Designing a minibinder against a DUF1828 domain-containing protein

The binder covers a surface of helices and loops on a DUF1828 domain-containing protein from Hyphomicrobiales. Much of this patch is nonpolar, with leucines, a proline and aromatic rings, but it also offers serines, exposed backbone and a pair of arginines.

Target sequence: MVDTVGMRTDDLQTLLADLSRELVRISIEDRQGVISLPQTYPGGSAVVVVIRRDGEDYIVTDNGLGFVEADHLGGSAIYARIAPATAKVHGVRYDGDMMFAVQVPRDWLANAIVFVSSASRRAVEATAQKLAEERDNETRTRFRARLAEAFPGKAAFGVSFVGRSTKEWHFDAIVRSKGHAALFDLVTPNHVSVASSIVKFQDVVRLEDGPRGIAVLSDRKHMDAADITMISEAASSVVTLDASASALRNAA

Starting binder, 65 residues: SRIEIYEKLKGKSVEEQIEIYKELKNYSKDDRFWALFYIAENAVDEGDIEGAKEVGSEIQDLVFN

Here is the predicted structure of the unmutated complex.
């Protein structure tokens, strides 16, 4: 015989009656306490934990919400790799796509809620960061492919070039043709990327008999117009990553 | 506001953040609840498990009492 629904519901109702209704959004759904917390996932959704009675103790879980959030970002495989280590750091368990703590006594419930919710949120946050890194890597792969197409056999990647300051700078590519050189740098909307490219081009483009400097914008739509202006003043030419092979050849 | 609390807490050690929390009596319970979660996550990030447990006790008191 299942312990009656009323007995289990009554135990949860006793717990929930002790909670400050001013601080949490709570409900009883399918014999579980569902608590919305003041924290959000990277996508903006509230972090939610579920509390279930388990004998005299409790189980606290994200009920797989972290996995769902990661999946919505397109990162469920990344999350699956990251979540076990994140759980371990938070002193909670991860299995079946869920963060959880078991055998939680009542006086430890707030700690369990903190550790489970934090593990869930941090694992999604790390997933989002890794996805951003992978998108950056894909952009660099596309950049290399387009230069190889535009300049067959003439592009070298990941090069160093000494500027007039005597400083050695790293550039994403160099194209050499008949005593002429063009340095290429892939510029992202990140202000560090923008500032770095401006300084590098200023130090190499003004050399007597120096190379051309070509700034390749990975995402022009998300770049500040002032930044594009400053890049244009430092570089010999500015193109977008979507530029045709002909446009790339004309810029070089 | 949460912005004011954030400015008070940012850049401080977890021990300092806990002491600052105790002085936030004039803020809403909702904002103080948020502050405790912010501090707890910082404590976990730093590997300060004892600090995280202390914050959890403050959350327990706020929510249940």
């Amino acid at each position: 015989m299942v312990d009656t629904v009323g007995m289990r519901t009554d135990d949860l109702q006793t717990l929930l009656a002790d909670l400050s209704r001013e601080l949490v959004r709570i409900s009883i759904e399918d014999r579980q306490g569902v608590i919305s917390l003041p924290q959000t996932y990277p996508g903006g959704s509230a972090v939610v934990v579920v509390i279930r009675r388990d004998g005299e103790d409790y189980i606290v879980t994200d009920n797989g919400l972290g996995f769902v959030e990661a999946d919505h970002l397109g990162g469920s495989a990344i999350y699956a790799r990251i979540a076990p280590a994140t759980a371990k750091v938070h002193g909670v368990r991860y299995d079946g796509d869920m963060m959880f703590a078991v055998q939680v006594p009542r006086d430890w419930l707030a700690n369990a809620i903190v550790f489970v919710s934090s593990a869930s949120r941090r694992a999604v946050e790390a997933t989002a960061q890794k996805l951003a890194e992978e998108r950056d890597n894909e952009t660099r792969t596309r950049f290399r492919a387009r230069l190889a197409e535009a300049f067959p056999g003439k592009a070298a990647f990941g090069v160093s070039f000494v500027g007039r300051s005597t400083k050695e700078w790293h550039f994403d590519a160099i194209v050499r043709s008949k005593g002429h050189a063009a340095l290429f740098d892939l510029v992202t909307p990140n202000h560090v990327s923008v500032a770095s490219s401006i300084v590098k081009f200023q130090d190499v483009v003004r050399l007597e008999d120096g190379p051309r400097g070509i700034a390749v914008l990975s995402d022009r739509k998300h770049m500040d117009a002032a930044d594009i202006t400053m890049i244009s003043e430092a570089a010999s030419s500015v193109v977008t990553l979507d530029a045709s092979a002909s446009a790339l050849r004309n810029a070089a | 506001s949460r912005i004011e609390i954030y400015e008070k807490l940012k850049g401080k050690s977890v021990e300092e953040q806990i002491e600052i929390y105790k002085e936030l009596k004039n803020y809403s319970k909702d904002d103080r609840f948020w502050a405790l979660f912010y501090i707890a996550e910082n404590a976990v990030d730093e590997g300060d498990i004892e600090g995280a447990k202390e914050v959890g006790s403050e959350i327990q008191d706020l929510v249940f009492n």

All structures and outcomes here come from computation, and none from laboratory measurement. The binder makes contact mainly through helices 3 and 4. Each variant is built from, and compared with, the best design so far, called the parent. Mutations are always in the binder.

1. How is binding affected by A40→R/E41→Y/K53→I/S57→H? On helix 3, A40 grazes target V114 and E41 forms salt bridges with target R121 and R122. On helix 4, K53 rests on target W108 and S57 brushes target N111. Prediction: Negatively, by a wide margin. No reliable bound arrangement emerges. Removing an acid and adding an arginine near the target's arginines may contribute.

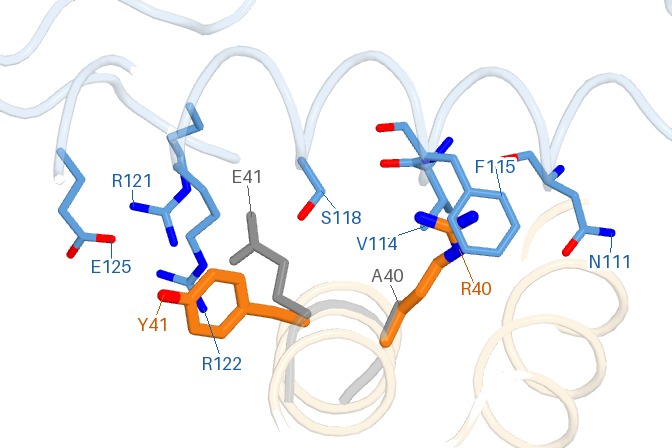
E41→Y and A40→R overlaid on the parent's pose near target V114, R121 and R122, with old side chains gray, new ones orange and target residues blue. The close-ups each come from a single predicted structure, whose polar contacts are dashed; some don't hold up in repeat predictions, and the text doesn't count them.

2. Does D30→S/E41→D/V44→A/Q60→A help or hurt? D30 skims target E22 and L23, E41 pairs with the target arginines, and V44 lies against target H90 and F115. Q60, on helix 4, hydrogen-bonds to the backbone of target R106 and A110. Prediction: Hurts. The new contacts are uncertain, but all four side chains shrink and may fall short of their partners.

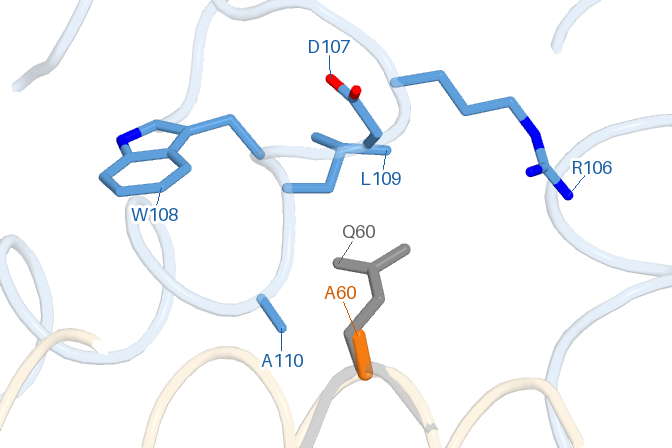
Q60→A overlaid on the parent's pose near target R106, D107 and A110.

3. Keep, cut or indifferent: F37→Y/A40→G/D45→N/F64→L? F37, on helix 3, nestles among target L37, P38, Q39 and V114, the last also grazed by binder A40. D45 pairs with target R122, and F64, ending helix 4, covers target L15, D18 and L19. Prediction: Cut; binding worsens greatly. The binder cannot be placed with confidence. A lost charge, a helix-loosening glycine and a smaller residue at 64 are all plausible causes.

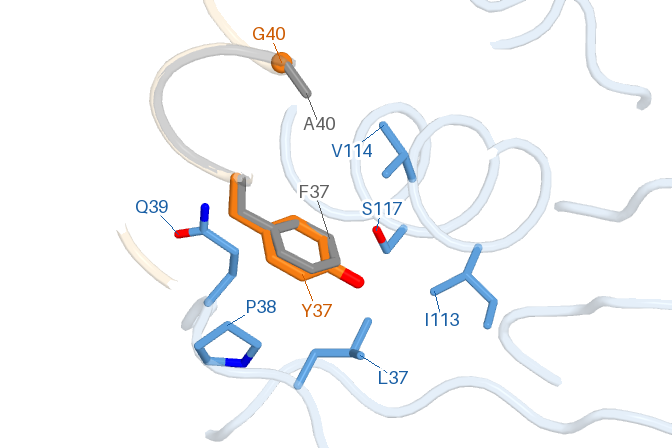
F37→Y and A40→G in the parent's pose beside target L37, P38 and V114.

4. What does K29→E/L62→K do to binding? K29 on helix 3 and L62 on helix 4 both lean on target L23. Prediction: Weakens it. The complex is poorly defined. Lysine may cover the target leucine less well than L62 does, and the new glutamate may repel target E22.

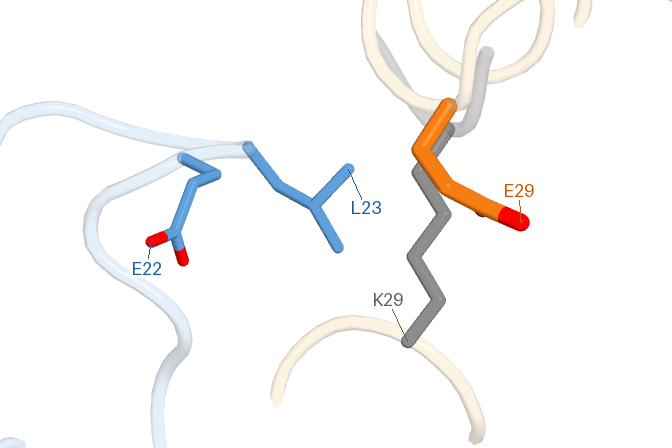
K29→E beside target E22 and L23.

5. Does F37→H/I59→Y/Q60→I/L62→Y help or hurt? F37 sits against target P38 and V114, I59 touches target A110, Q60 bonds to target backbone, and L62 meets target L23. Prediction: Hurts badly. There is no trustworthy pose to inspect. Isoleucine cannot make glutamine's side-chain hydrogen bonds, and two tyrosines may crowd the face of helix 4.

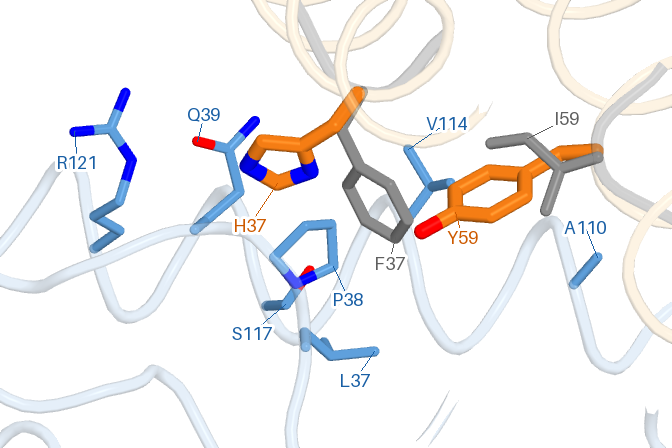
F37→H and I59→Y overlaid on the parent's pose near target P38, A110 and V114.

6. What is the call on R2→K/F33→Y: keep, cut or indifferent? R2, on helix 1, just reaches target P38, while F33, on helix 3, presses against target L23, V24 and P38. Prediction: Cut; binding worsens. Placement is uncertain, though the added hydroxyl may be unwelcome among these nonpolar neighbors.

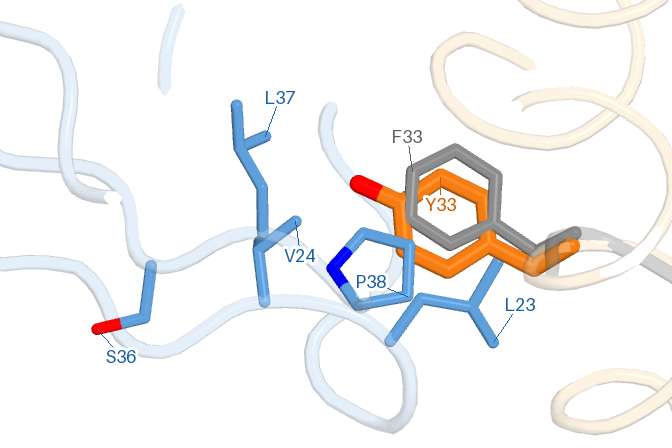
F33→Y among target L23, V24 and P38.

7. How is binding affected by S57→G/L62→K? S57 makes glancing contact with target N111, and L62 rests on target L23. Prediction: Very negatively. No dependable complex results. L62→K also appears in variant 4, which casts suspicion on it without isolating it, and glycine may destabilize helix 4.

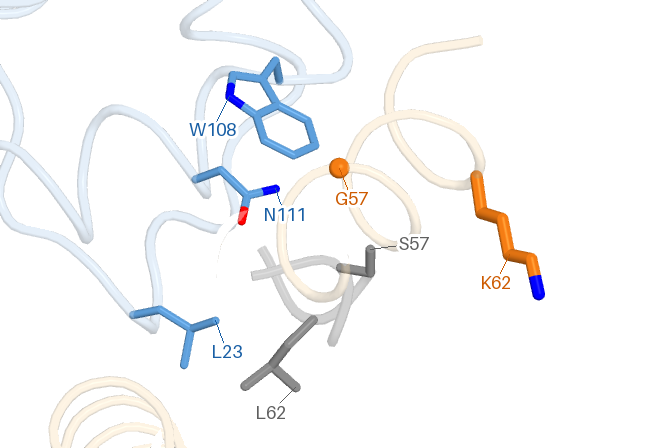
L62→K and S57→G in the parent's pose near target L23, W108 and N111.

8. Does F37→M/F64→W help or hurt? F37 fills the space by target L37, P38 and V114, and F64 lies over target L15, D18 and L19. Prediction: Hurts. The contacts are unresolved. Both replacements remain hydrophobic, which suggests that shape matters at one or both sites.

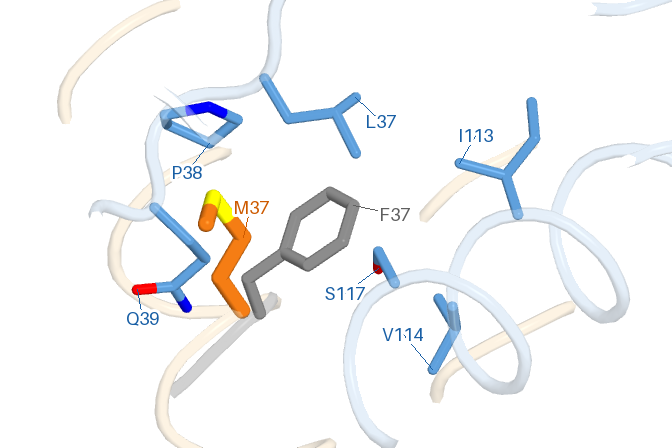
F37→M overlaid on the parent's pose beside target L37, P38 and V114.

9. Keep, cut or indifferent: E41→D/A52→I? E41 reaches target R121 and R122, and little A52, on helix 4, abuts target F115. Prediction: Cut; binding falls sharply. The binding geometry is unclear. Aspartate keeps the charge but may lack the reach, while isoleucine may be too bulky beside the target ring.

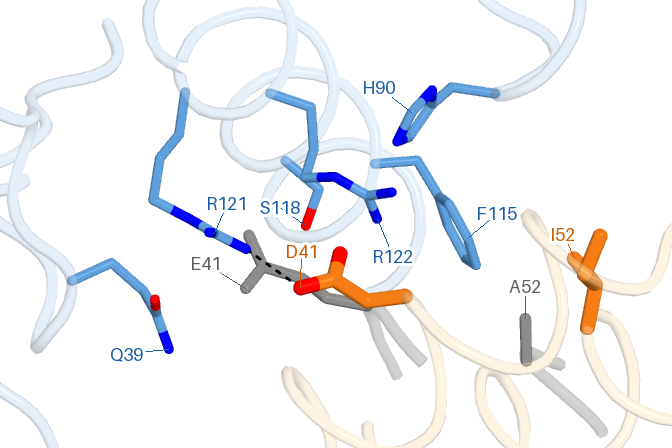
E41→D and A52→I near target F115, R121 and R122.

10. How does binding respond to F37→Y/Y38→G/I59→D/F64→M? F37 contacts target P38 and its neighbors, Y38 brushes target Q39, I59 meets target A110, and F64 covers target L15 and L19. Prediction: Negatively, and steeply. No convincing pose is found. A charge at the nonpolar contact of position 59 and a glycine within helix 3 are likely liabilities.

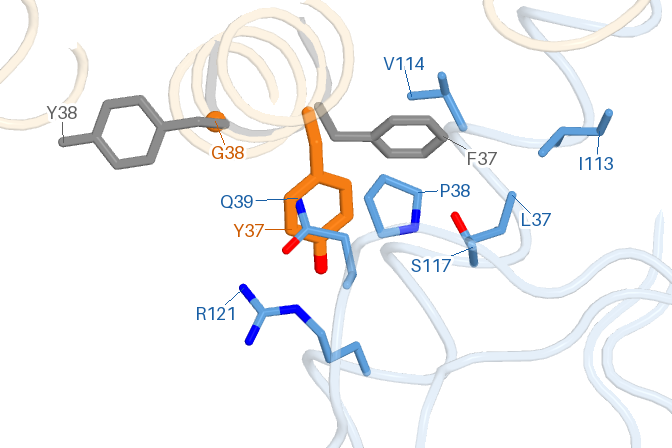
F37→Y and Y38→G in the parent's pose near target P38, Q39 and V114.

11. Does Q60→G/V63→E help or hurt? Q60 bonds to the backbone of target R106 and A110. V63, on helix 4, touches target L19 and shares a backbone hydrogen bond with target S20. Prediction: Hurts greatly. The interface cannot be modelled reliably, but glycine removes the bonding side chain, and glutamate probably suits a leucine neighbor poorly.

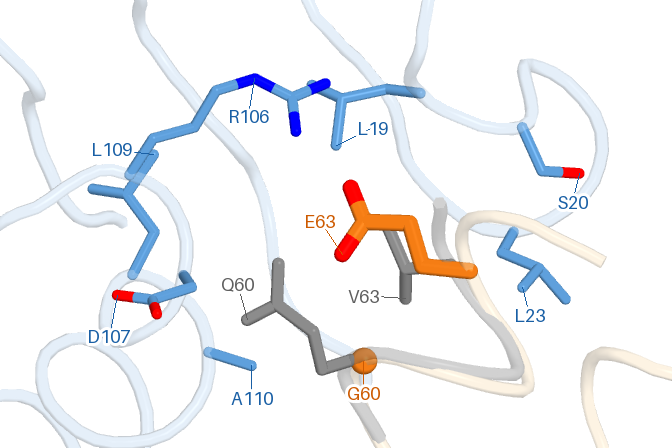
Q60→G and V63→E overlaid on the parent's pose near target L19, S20, R106 and A110.

12. Is F33→E/Q60→G one to keep, one to cut, or indifferent? F33 lies against target L23, V24 and P38, and Q60 against target D107 and A110. Prediction: Cut; binding is far weaker. Where the binder sits is uncertain. Putting a charge on a nonpolar patch may compound the loss of glutamine's hydrogen bonds.

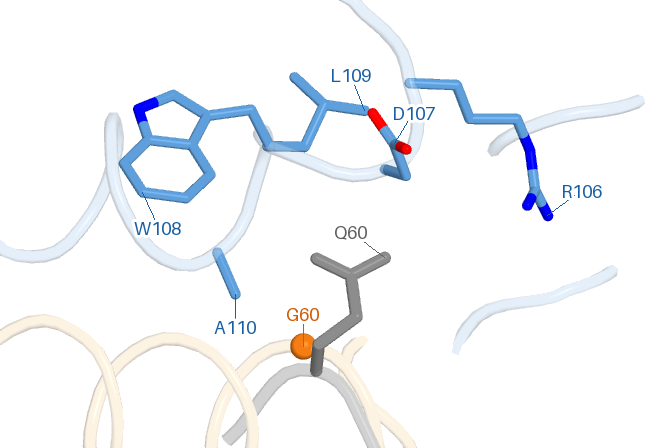
Q60→G in the parent's pose beside target R106, D107 and A110.

13. How is binding affected by R2→I/W34→Y/V44→I/V63→L? R2 grazes target P38, W34 rests on that proline, V44 meets target H90 and F115, and V63 contacts target L19 and S20. Prediction: Positively, by a wide margin. This variant becomes the parent, carrying all four mutations forward. I2 now touches target S20, while Y34 and I44 keep their predecessors' partners. L63 trades the old contacts, including the backbone hydrogen bond, for target A110. Elsewhere, binder F37 gains target I113, and binder I49 and K53 gain target F115; binder F33 loses target P38, and binder F64 loses target D18. Fuller nonpolar coverage of target F115 may explain the gain, although no single mutation can be credited.

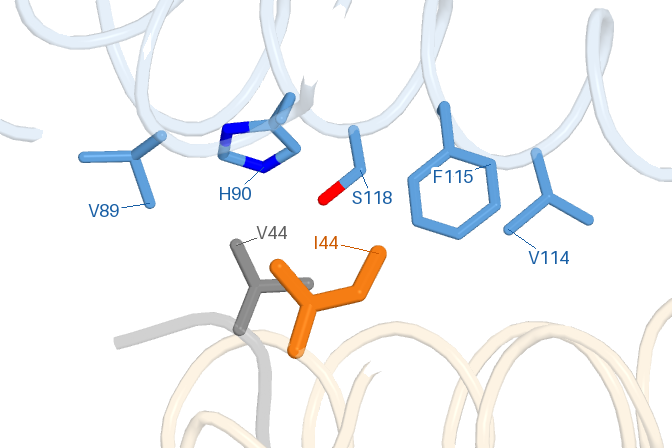
V44→I beside target V89, H90 and F115.

14. Does A40→Y/Q60→K help or hurt? In this parent, A40 sits against target V114, and Q60 still bonds to the backbone of target R106 and A110. Prediction: Hurts severely. No clear binding mode appears. Tyrosine may not fit in alanine's space, and lysine can donate hydrogen bonds but cannot accept them as glutamine does.

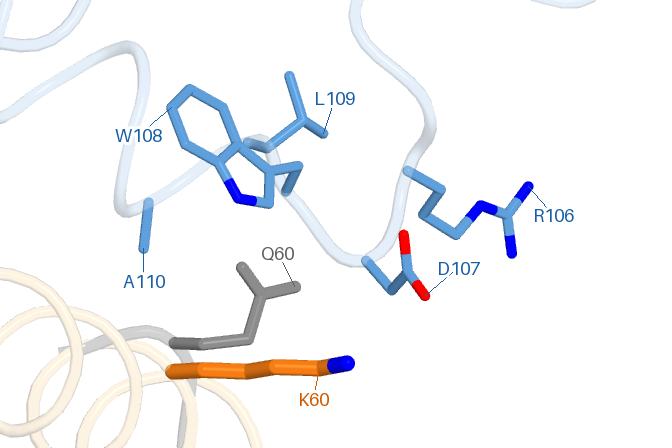
Q60→K overlaid on the parent's pose near target R106, D107 and A110.

15. Keep, cut or indifferent: I2→K/F37→Y? I2 touches target S20, and F37 is surrounded by target L37, P38, Q39, I113 and V114. Prediction: Keep; binding improves. Both mutations pass into the new parent. Y37 retains most of the ring's contacts and hydrogen-bonds to target S117 and the backbone of target S118. Binder E41 switches a hydrogen bond from target Q39 to S118, binder F33 exchanges target V24 for L37 and P38, and binder L63 leaves target A110. K2 lies near the like charge of target R25, which does not explain a gain. The tyrosine hydroxyl seems the likelier cause, though it is not tested alone; its companions may account for the losses in variants 3 and 10.

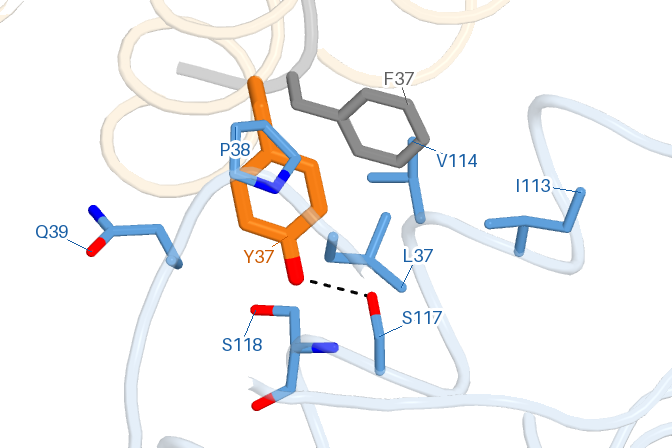
F37→Y among target P38, V114, S117 and S118.

16. What does I59→Y/Q60→R do to binding? Both parent residues contact target A110, and Q60 also bonds to the backbone there and at target R106. Prediction: Weakens it greatly. The new contacts cannot be assigned. Two larger side chains may prevent helix 4 from approaching the target backbone closely.

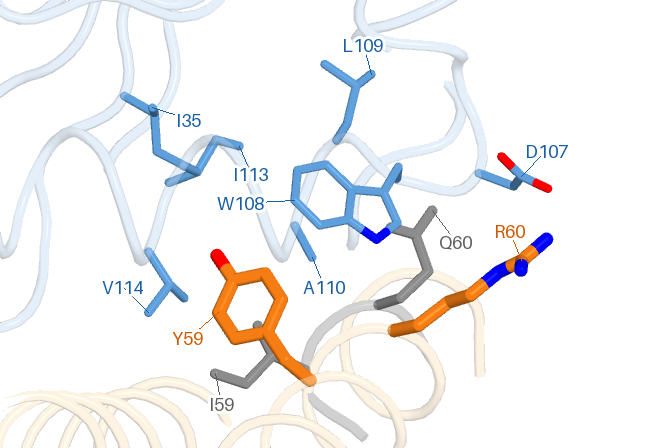
Q60→R and I59→Y in the parent's pose near target D107, A110 and I113.

17. Does A40→V/F64→N help or hurt? A40 lightly contacts target V114, while F64 sits among target L15, L19 and L109. Prediction: Hurts badly. The modelled placement is unreliable. Small, polar asparagine is probably a poor match for a leucine cluster, and branched valine is less suited to a helix than alanine.

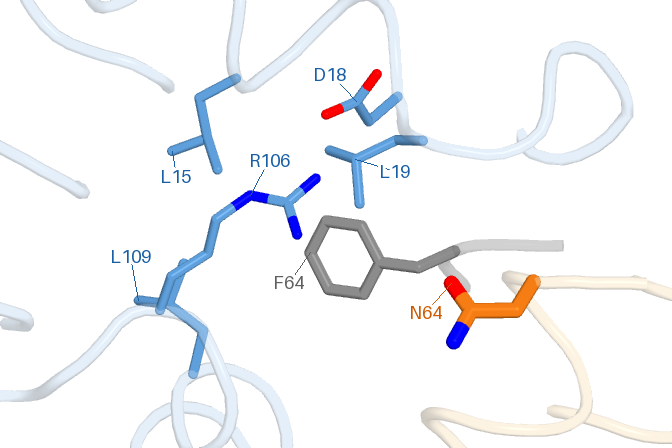
F64→N overlaid on the parent's pose among target L15, L19 and L109.

18. What is the call on K29→L/Y34→M/E41→R/I49→E: keep, cut or indifferent? K29 touches target E22, Y34 target P38, and I49 target F115. E41 hydrogen-bonds to target S118 and forms a salt bridge with target R121. Prediction: Cut; binding drops steeply. No credible complex emerges. R41 probably repels the target arginines, and E49 puts a charge where a nonpolar side chain met a ring.

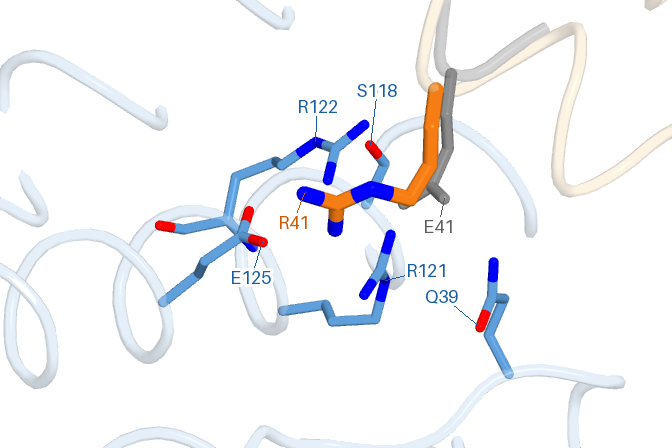
E41→R in the parent's pose near target S118, R121 and R122.

The best design overall is variant 15, predicted to bind far better than the start, with a confidently modelled interface. Its net mutations are R2→K/W34→Y/F37→Y/V44→I/V63→L.

Final binder: SKIEIYEKLKGKSVEEQIEIYKELKNYSKDDRFYALYYIAENAIDEGDIEGAKEVGSEIQDLLFN

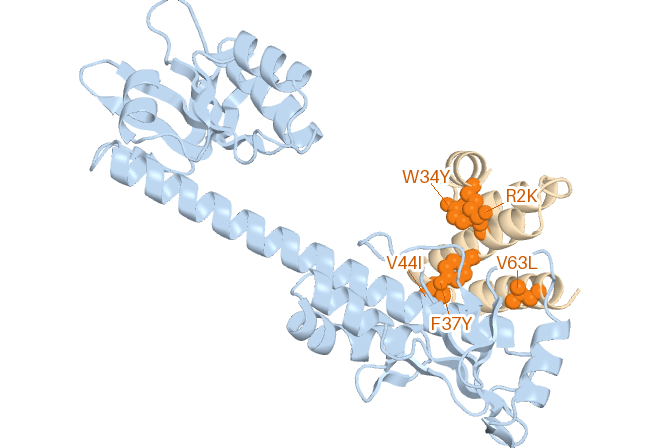
The whole final complex, with the target pale blue, the binder pale orange and side chains that differ from the start as orange spheres.

What does this target want from a binder? On helix 3, the predictions favor aromatic rings at 33 and 34 against the target loop around P38, and a tyrosine at 37 that combines nonpolar contact with hydrogen bonds to target S117 and S118. They also favor glutamate at 41 and aspartate at 45, facing target R121 and R122. Target F115 is well covered by binder I44, I49, a small A52 and K53. Farther along helix 4, the favored pattern is isoleucine at 59 on target A110, glutamine at 60 bonding to target backbone, and leucine at 63 and phenylalanine at 64 against the target's leucines.

The predictions disfavor shortening or reversing the acid at 41, adding charge or polarity at 33, 49, 59, 62 or 64, enlarging the alanines at 40 and 52, and putting glycine in the contact helices. Every variant that replaces binder Q60 also fares worse. Because the mutations always come in groups, these preferences are inferred from combinations, and none is established for a position alone.